# Reshaping a nanobody against L-threonylcarbamoyladenylate synthase

Our target is L-threonylcarbamoyladenylate synthase from Euryarchaeota: MKISVSITEAVDLLKHGDVVVYPTETVYGLGCDIYSKNAVKKIYEIKKRPSDKPLSIAVADFDTIEDLAFIPNRDILRILLSRPITVVLKKKRSVPDYITGNSNKIGIRLPQHPIAYDLIKNFGSPITSTSANISGGAPPKSIDQVMLDIPFIDGGVVSGIPSTVVDLIDKKIIRSGIDDDFVMNILKDFMRKI

Our starting binder is a nanobody of 121 residues: QVQLQESGGGLVQAGGSLRLSCAASGRTDEIFEMGWFRQAPGKEREFVAAIWLISGTANYADSVKGRFTISRDNAKNTVYLQMNSLKPEDTAVYYCAARLLSDESSNEWYWGQGTQVTVSS

Numbering runs sequentially along each chain, without an antibody scheme. Every structure and every change in binding here is a computed prediction, unconfirmed by measurement.

Let's look at the site. The binder's CDR2 loop lies along an acidic stretch of the target, comprising Asp61, Asp63, Glu66 and Asp67, with binder Trp52 against target Tyr35, Thr64, Asp67, Leu68 and Pro126. CDR1 and CDR3 meet target Tyr35 and the loop holding Arg93 and Ser94.

Each round applies several binder substitutions to the running best, initially this starting design.

## Round 1: Asn59Gly + Arg99Leu + Asp103Glu + Glu104Ile

We assess this variant first, and its predicted binding is far weaker than that of the running best. Binder Asn59 originally hydrogen-bonds to the backbone of target Gly124, which requires a side chain that glycine lacks, and binder Asp103 forms a salt bridge with target Arg93. The variant cannot be placed reliably, so its contacts are unknown. We keep the starting design.

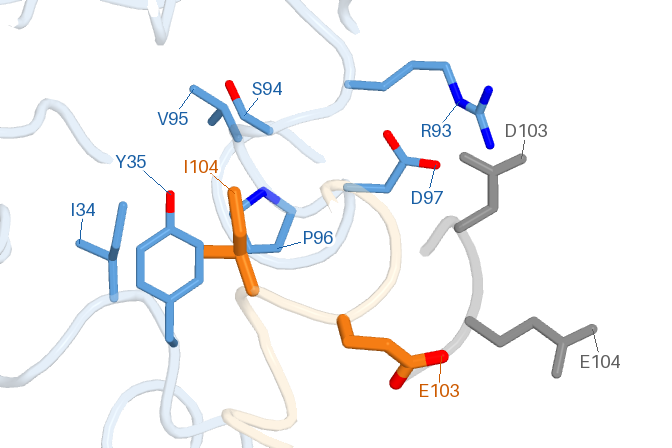
Glu104Ile and Asp103Glu, laid onto the earlier pose near target Tyr35, Arg93 and Asp97, with old side chains gray, new ones orange and target residues blue. The close-ups each come from a single predicted structure, whose polar contacts are dashed; the text counts only contacts that most of the models share.

## Round 2: Leu101Ser + Ser102Asp + Asn107Gly

Versus the running best, this variant is predicted to bind better. Binder Ser101 keeps leucine's contact with target Arg93 but gives up Ser94, Gly107 only grazes target Tyr35, and Asp102 has no lasting partner. Meanwhile, binder Ser106 comes to rest against target Pro96. Perhaps smaller side chains let CDR3 settle more comfortably. All three substitutions carry forward.

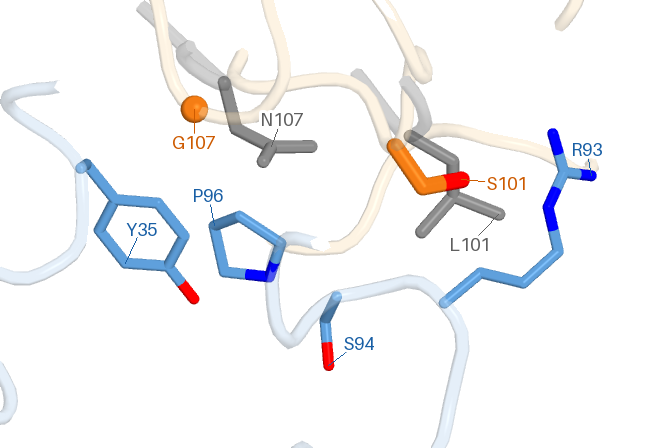
Leu101Ser and Asn107Gly beside target Tyr35, Arg93, Ser94 and Pro96.

## Round 3: Ile54Asn + Thr57His + Ser106Met

In this variant, the modelled interaction is greatly weakened, and no dependable pose emerges. In the running best, binder Ile54 leans on target Glu66 and Asp67, Thr57 on target Asp61, and Ser106 on target Pro96. Making the first polar and enlarging the others could spoil those fits. We set it aside.

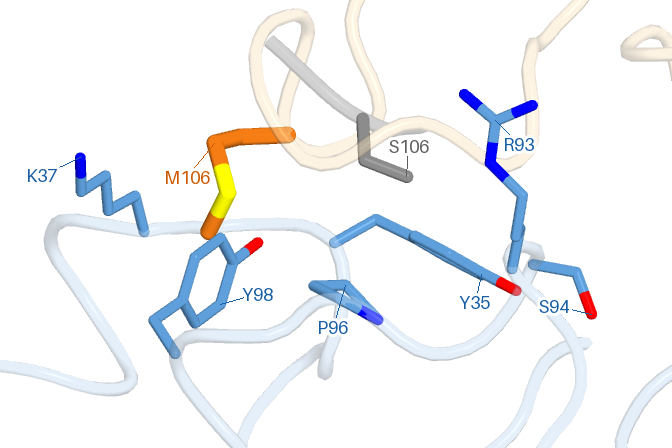
Ser106Met, laid onto the earlier pose near target Tyr35, Pro96 and Tyr98.

## Round 4: Thr57Ile + Asp103Asn + Ser106Arg

Carrying these substitutions, the binder is expected to attach about as firmly as the running best. Binder Ile57 extends its reach from target Asp61 to Asp63 and Thr64, and Asn103 removes a negative charge near target Asp97. Binder Arg106 forms a salt bridge with that aspartate and hydrogen-bonds to the target backbone at Arg93 and Val95. But it also approaches the target's positive Lys91 and Arg93, which may cancel the benefit. The running best stays.

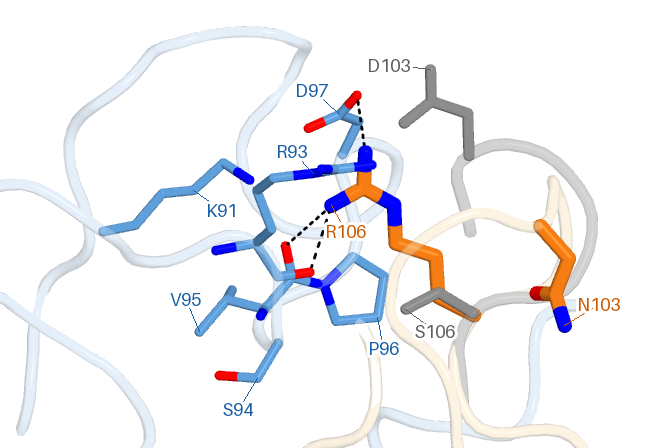
Ser106Arg and Asp103Asn with target Lys91, Arg93, Val95 and Asp97.

## Round 5: Ser55Gln + Asn59Ile + Asp103Met + Ser106Gly

For the complex, this combination sharply reduces predicted affinity. Binder Ser55 normally hydrogen-bonds to target Asp67 through both backbone and side chain, and the longer glutamine may not match that geometry. Isoleucine at binder position 59 cannot offer asparagine's hydrogen bond to target Gly124. With no trustworthy pose, these remain guesses, and nothing is kept.

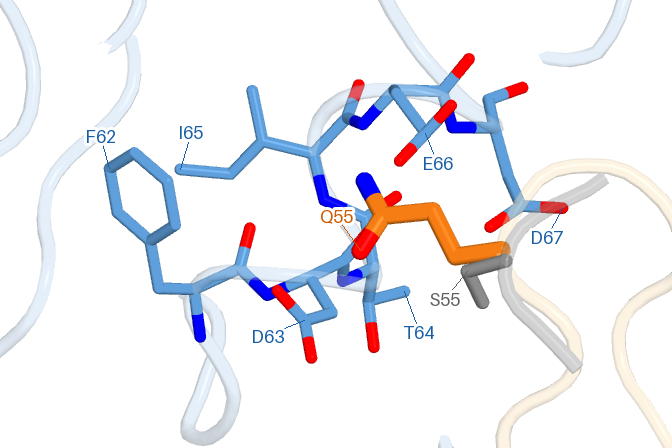
Ser55Gln, laid onto the earlier pose near target Asp63, Glu66 and Asp67.

## Round 6: Leu53Val + Ile54Leu + Thr57Val + Glu104Asp

When we assess this variant, its computed binding is stronger than that of the running best. Binder Val57 spans target Asp61, Asp63 and Thr64, where threonine met only Asp61. Leu54 preserves isoleucine's contacts, and Val53 remains peripheral. Binder Asp104 finds a salt bridge with target Lys37, while binder Asp103 pairs with Arg93 again and Ser55 touches Glu66.

Broader packing and charge pairing may both help, although similar coverage at position 57 brought no net gain in round 4. This becomes the running best.

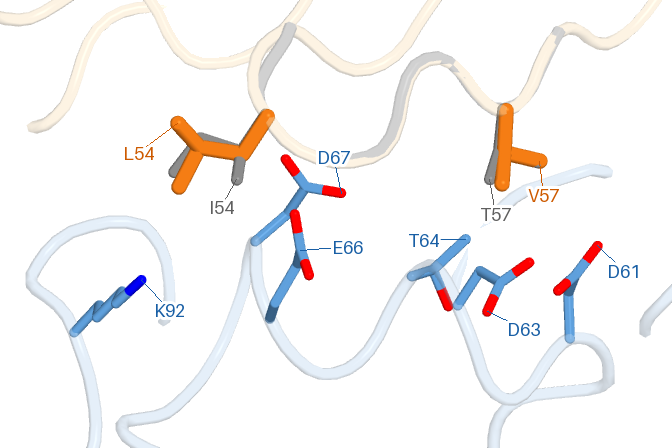
Ile54Leu and Thr57Val along target Asp61, Asp63, Thr64, Glu66 and Asp67.

## Round 7: Glu33Gln + Met34Ser + Ser101Ala

Against the running best, this design is expected to bind better. Binder Ala101 stays against target Arg93, as serine did, and adds a backbone hydrogen bond to it. Binder positions 33 and 34 have no persistent target contact before or after. The new bond is a plausible explanation, but indirect effects from CDR1 could matter too. We carry all three forward.

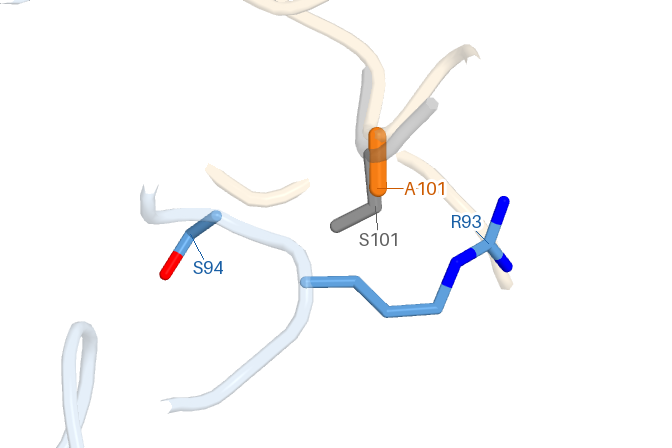
Ser101Ala beside target Arg93 and Ser94.

## Round 8: Glu30Trp + Ser55Ile + Ala101Leu

Here the predicted interaction is much weakened, and the binder's placement is uncertain. Isoleucine removes the hydroxyl that binder Ser55 offers target Asp67. Tryptophan and leucine add bulk at binder positions bordering target Arg93. Either the lost bond or crowding could be responsible. The running best stands.

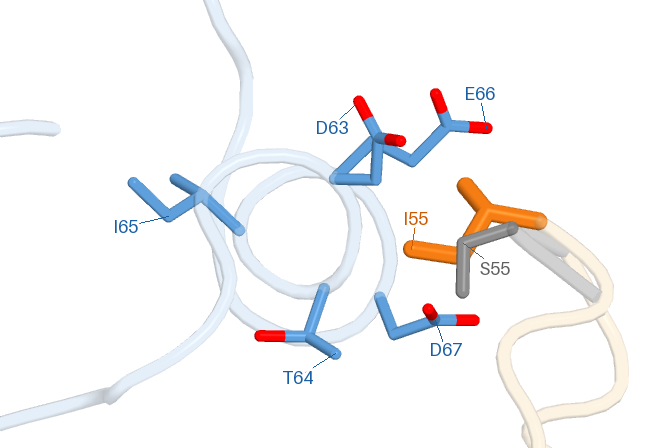
Ser55Ile, laid onto the earlier pose near target Asp63, Glu66 and Asp67.

## Round 9: Leu54Phe + Ser55Ala + Ala101Met + Asp103Glu

With these substitutions, the binder is predicted to attach far less firmly. Binder Ala55 keeps the backbone hydrogen bond to target Asp67 but loses the side-chain one. Binder Met101 touches target Arg93 and Ser94, yet loses alanine's backbone bond, and Val57 slips off target Asp63. Binder Phe54 retains leucine's partners, and Glu103 still sits near the like-charged target Asp97. The missing hydrogen bonds are the likeliest cost, and we discard the variant.

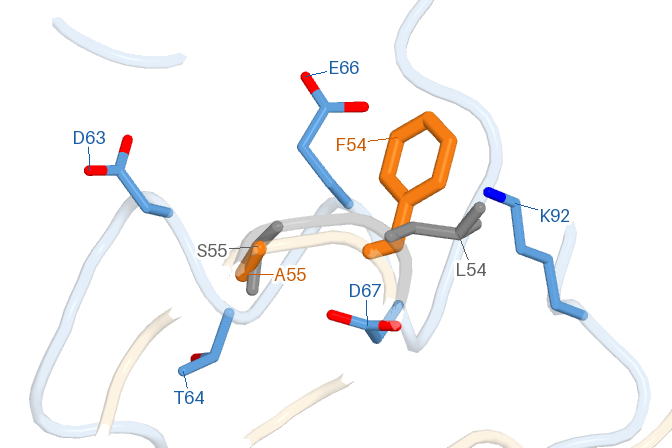
Leu54Phe and Ser55Ala with target Asp63, Glu66 and Asp67.

## Round 10: Leu54Ile + Arg99Gln + Gly107Asp

This set lowers the computed affinity of the complex substantially. Binder Ile54 keeps the same partners as leucine, but Gln99 only brushes target Tyr35, where arginine rested against it, and Asp107 has no stable contact. Binder Ala101 loses its backbone bond to target Arg93. Binder Asp102 gains a salt bridge there while nearing target Asp97, apparently a poor trade for CDR3. None of this carries forward.

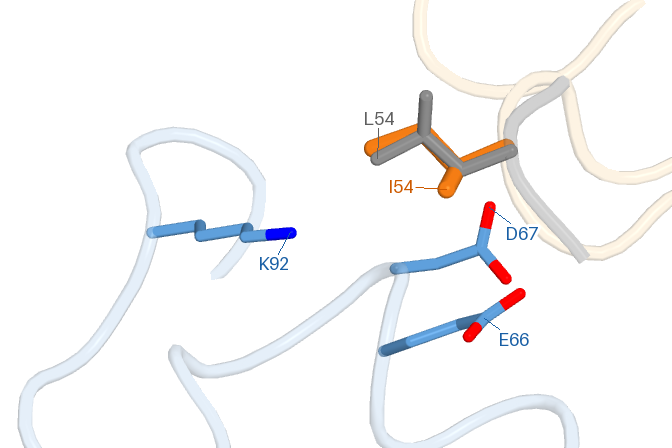
Leu54Ile near target Glu66, Asp67 and Lys92.

## Round 11: Phe32Leu + Arg99Ile + Asp102Glu + Ser106Phe

Assessed against the running best, this variant has far weaker predicted binding and no reliable pose. Binder Phe32 and Arg99 both lie against target Tyr35, and aliphatic replacements may suit its ring less well than their flat groups do. Phenylalanine also adds bulk at binder position 106, where serine only skims the target. We keep the running best.

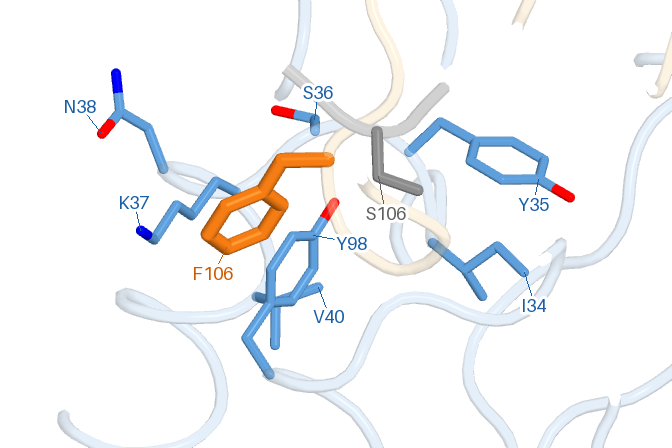
Ser106Phe, laid onto the earlier pose near target Tyr35, Lys37 and Tyr98.

## Round 12: Phe32Ile + Leu54Met + Val57Ile + Ala101Val

Compared with the running best, this variant is modelled to bind much worse. Binder Ile32 and Ile57 keep their predecessors' partners, but Met54 loses target Glu66. Binder Val101 meets target Tyr35 and Pro96 instead of Arg93, giving up the backbone hydrogen bond. Even a modest enlargement may displace this loop, though we cannot isolate its effect. We drop the variant.

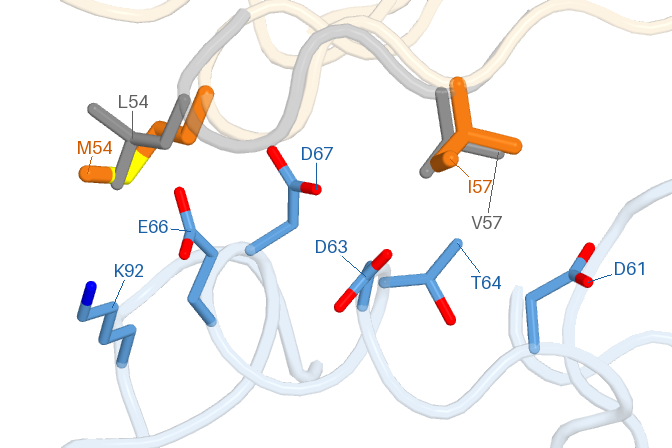
Val57Ile and Leu54Met along target Asp61, Asp63, Thr64, Glu66 and Asp67.

## Round 13: Phe32Gln + Leu54Asn + Ser55Arg + Arg99Met

In this variant, the computed interaction is severely weakened. Arginine at binder position 55 might seem suited to an acidic surface, but it is much larger than the serine bonded to target Asp67. Both binder Phe32 and Arg99, the partners of target Tyr35, change as well. No credible pose helps us separate these effects, and the running best remains.

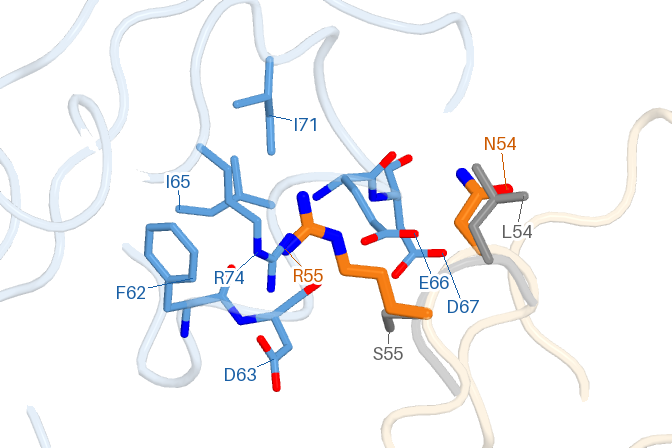
Ser55Arg and Leu54Asn, laid onto the earlier pose near target Asp63, Glu66 and Asp67.

## Round 14: Phe32Ile + Ser55Phe + Ser106Tyr + Gly107Lys

Bearing these substitutions, the binder is expected to attach much less firmly, and its position is unresolved. Three small binder residues become large: one bonded to target Asp67, and two at the edge of target Tyr35. Crowding and the loss of Ser55's hydroxyl are reasonable suspects. We pass over it.

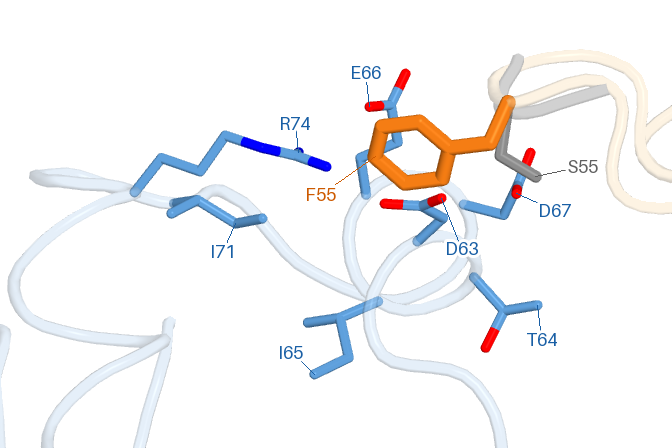
Ser55Phe, laid onto the earlier pose near target Asp63, Glu66 and Asp67.

## Round 15: Leu54Val + Ser55Asn + Asn59Arg

For the complex, these substitutions bring a large drop in predicted affinity, leaving no convincing pose. Binder Leu54 and Ser55 ordinarily hold target Glu66 and Asp67, while Asn59 touches target Gly124. Asparagine at 55 can still donate hydrogen bonds, so geometry may matter as much as polarity, though the other changes could equally be responsible. The running best is unchanged.

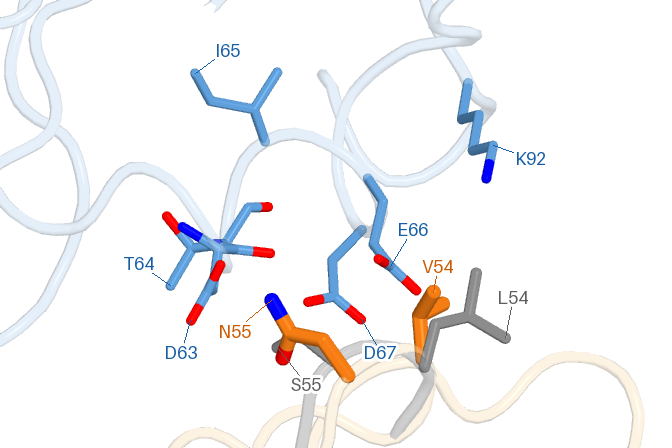
Ser55Asn and Leu54Val, laid onto the earlier pose near target Glu66, Asp67 and Lys92.

## Round 16: Phe32Val + Ser55Tyr + Asn59Gln

The binding we compute for this variant is far weaker than that of the running best, and the pose changes. Binder Tyr55 leaves target Asp67 and hydrogen-bonds to Thr64 and the backbone of Ala60. Binder Gln59 moves from target Gly124 to Lys15, and Val32 keeps target Tyr35 but loses Ser94. The new bonds apparently cannot replace the original arrangement, which we retain.

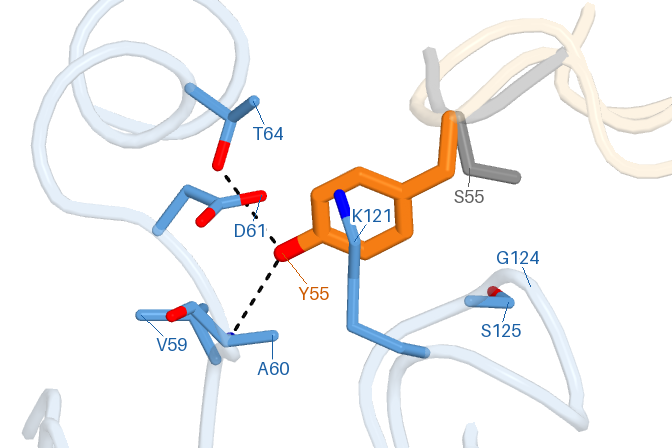
Ser55Tyr near target Ala60, Asp61, Thr64 and Gly124, with the old binder laid onto the new pose.

## Round 17: Glu30Tyr + Phe32Ile + Gly107Ala

Versus the running best, this design is predicted to bind far worse. Binder Tyr30 and Ala107 make fuller contact with target Arg93 and Tyr35 respectively, and Ile32 keeps phenylalanine's partners. Target Arg93 gains a backbone hydrogen bond from binder Asp29 but loses the one from Ala101, and binder Ser55 leaves target Glu66. These exchanges do not clearly explain so large a loss. The variant is not kept.

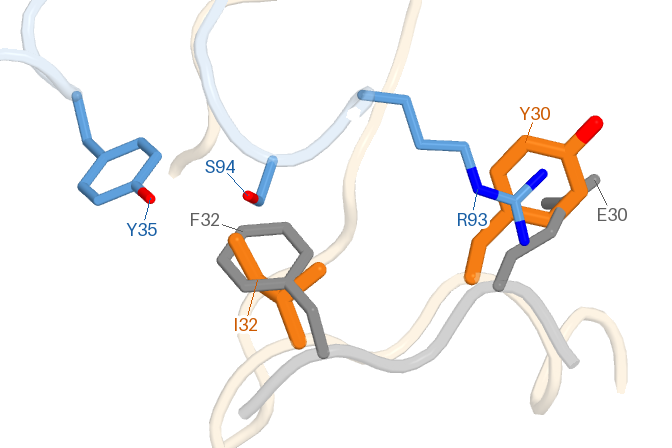
Phe32Ile and Glu30Tyr beside target Tyr35, Arg93 and Ser94.

## Round 18: Glu30Asp + Ser34Asn + Asp103Pro

In this variant, the predicted interaction is roughly preserved. Binder Asp30 forms a salt bridge with target Arg93, which glutamate only grazed. Binder Pro103 replaces a like-charge encounter with target Asp97 by a hydrogen bond between backbones. Binder Leu54 adds target Lys92, and Asn34 stays out of contact. These attractive features bring no clear gain, so the running best stays.

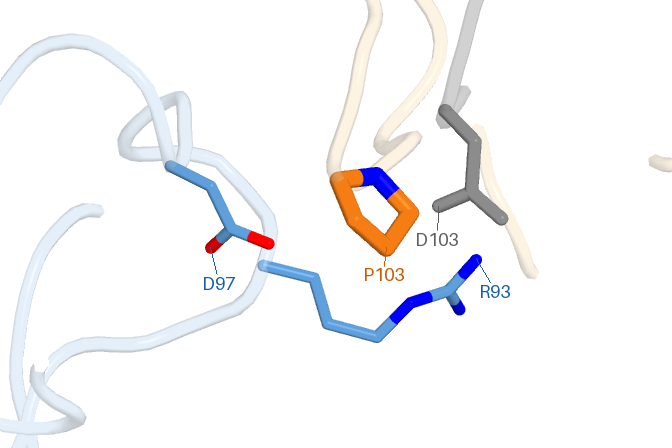
Asp103Pro with target Arg93 and Asp97.

## What this target wants from a binder

The best design overall comes from round 7 and includes the substitutions of rounds 2 and 6. It has a confidently modelled interface and is predicted to bind far better than the start.

Its sequence is: QVQLQESGGGLVQAGGSLRLSCAASGRTDEIFQSGWFRQAPGKEREFVAAIWVLSGVANYADSVKGRFTISRDNAKNTVYLQMNSLKPEDTAVYYCAARLADDDSSGEWYWGQGTQVTVSS

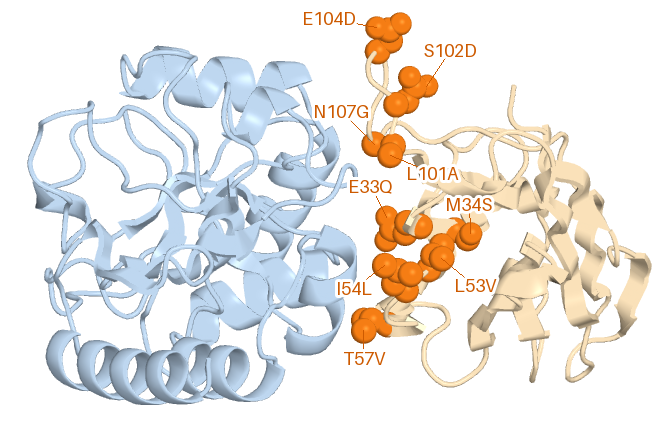
The whole final complex, with the target pale blue, the binder pale orange and side chains that differ from the start as orange spheres.

Because substitutions always come in groups, we read these preferences as inferences. Along the acidic stretch, the predictions favor uncharged CDR2 residues that fit closely. Binder Ser55 supplies a small hydrogen-bond donor for target Asp67, and every variant replacing it fares far worse. Leu54 lies against target Glu66 and Asp67, a compact Val57 covers Asp61, Asp63 and Thr64, and Asn59 sits by Gly124. Binder Trp52 makes broad contact, but is never varied.

Around target Tyr35, the predictions favor keeping the binder's aromatic Phe32 and long Arg99. Beside target Arg93, they favor a small residue at binder position 101, with alanine's backbone free to form a hydrogen bond, and they lean toward glycine at 107.

What they disfavor is bulk at binder positions 55 and 101, and combinations that strip away the partners of target Tyr35 or Asp67. Extra salt bridges at the rim do not reliably improve predicted binding, so keep the central fit intact first.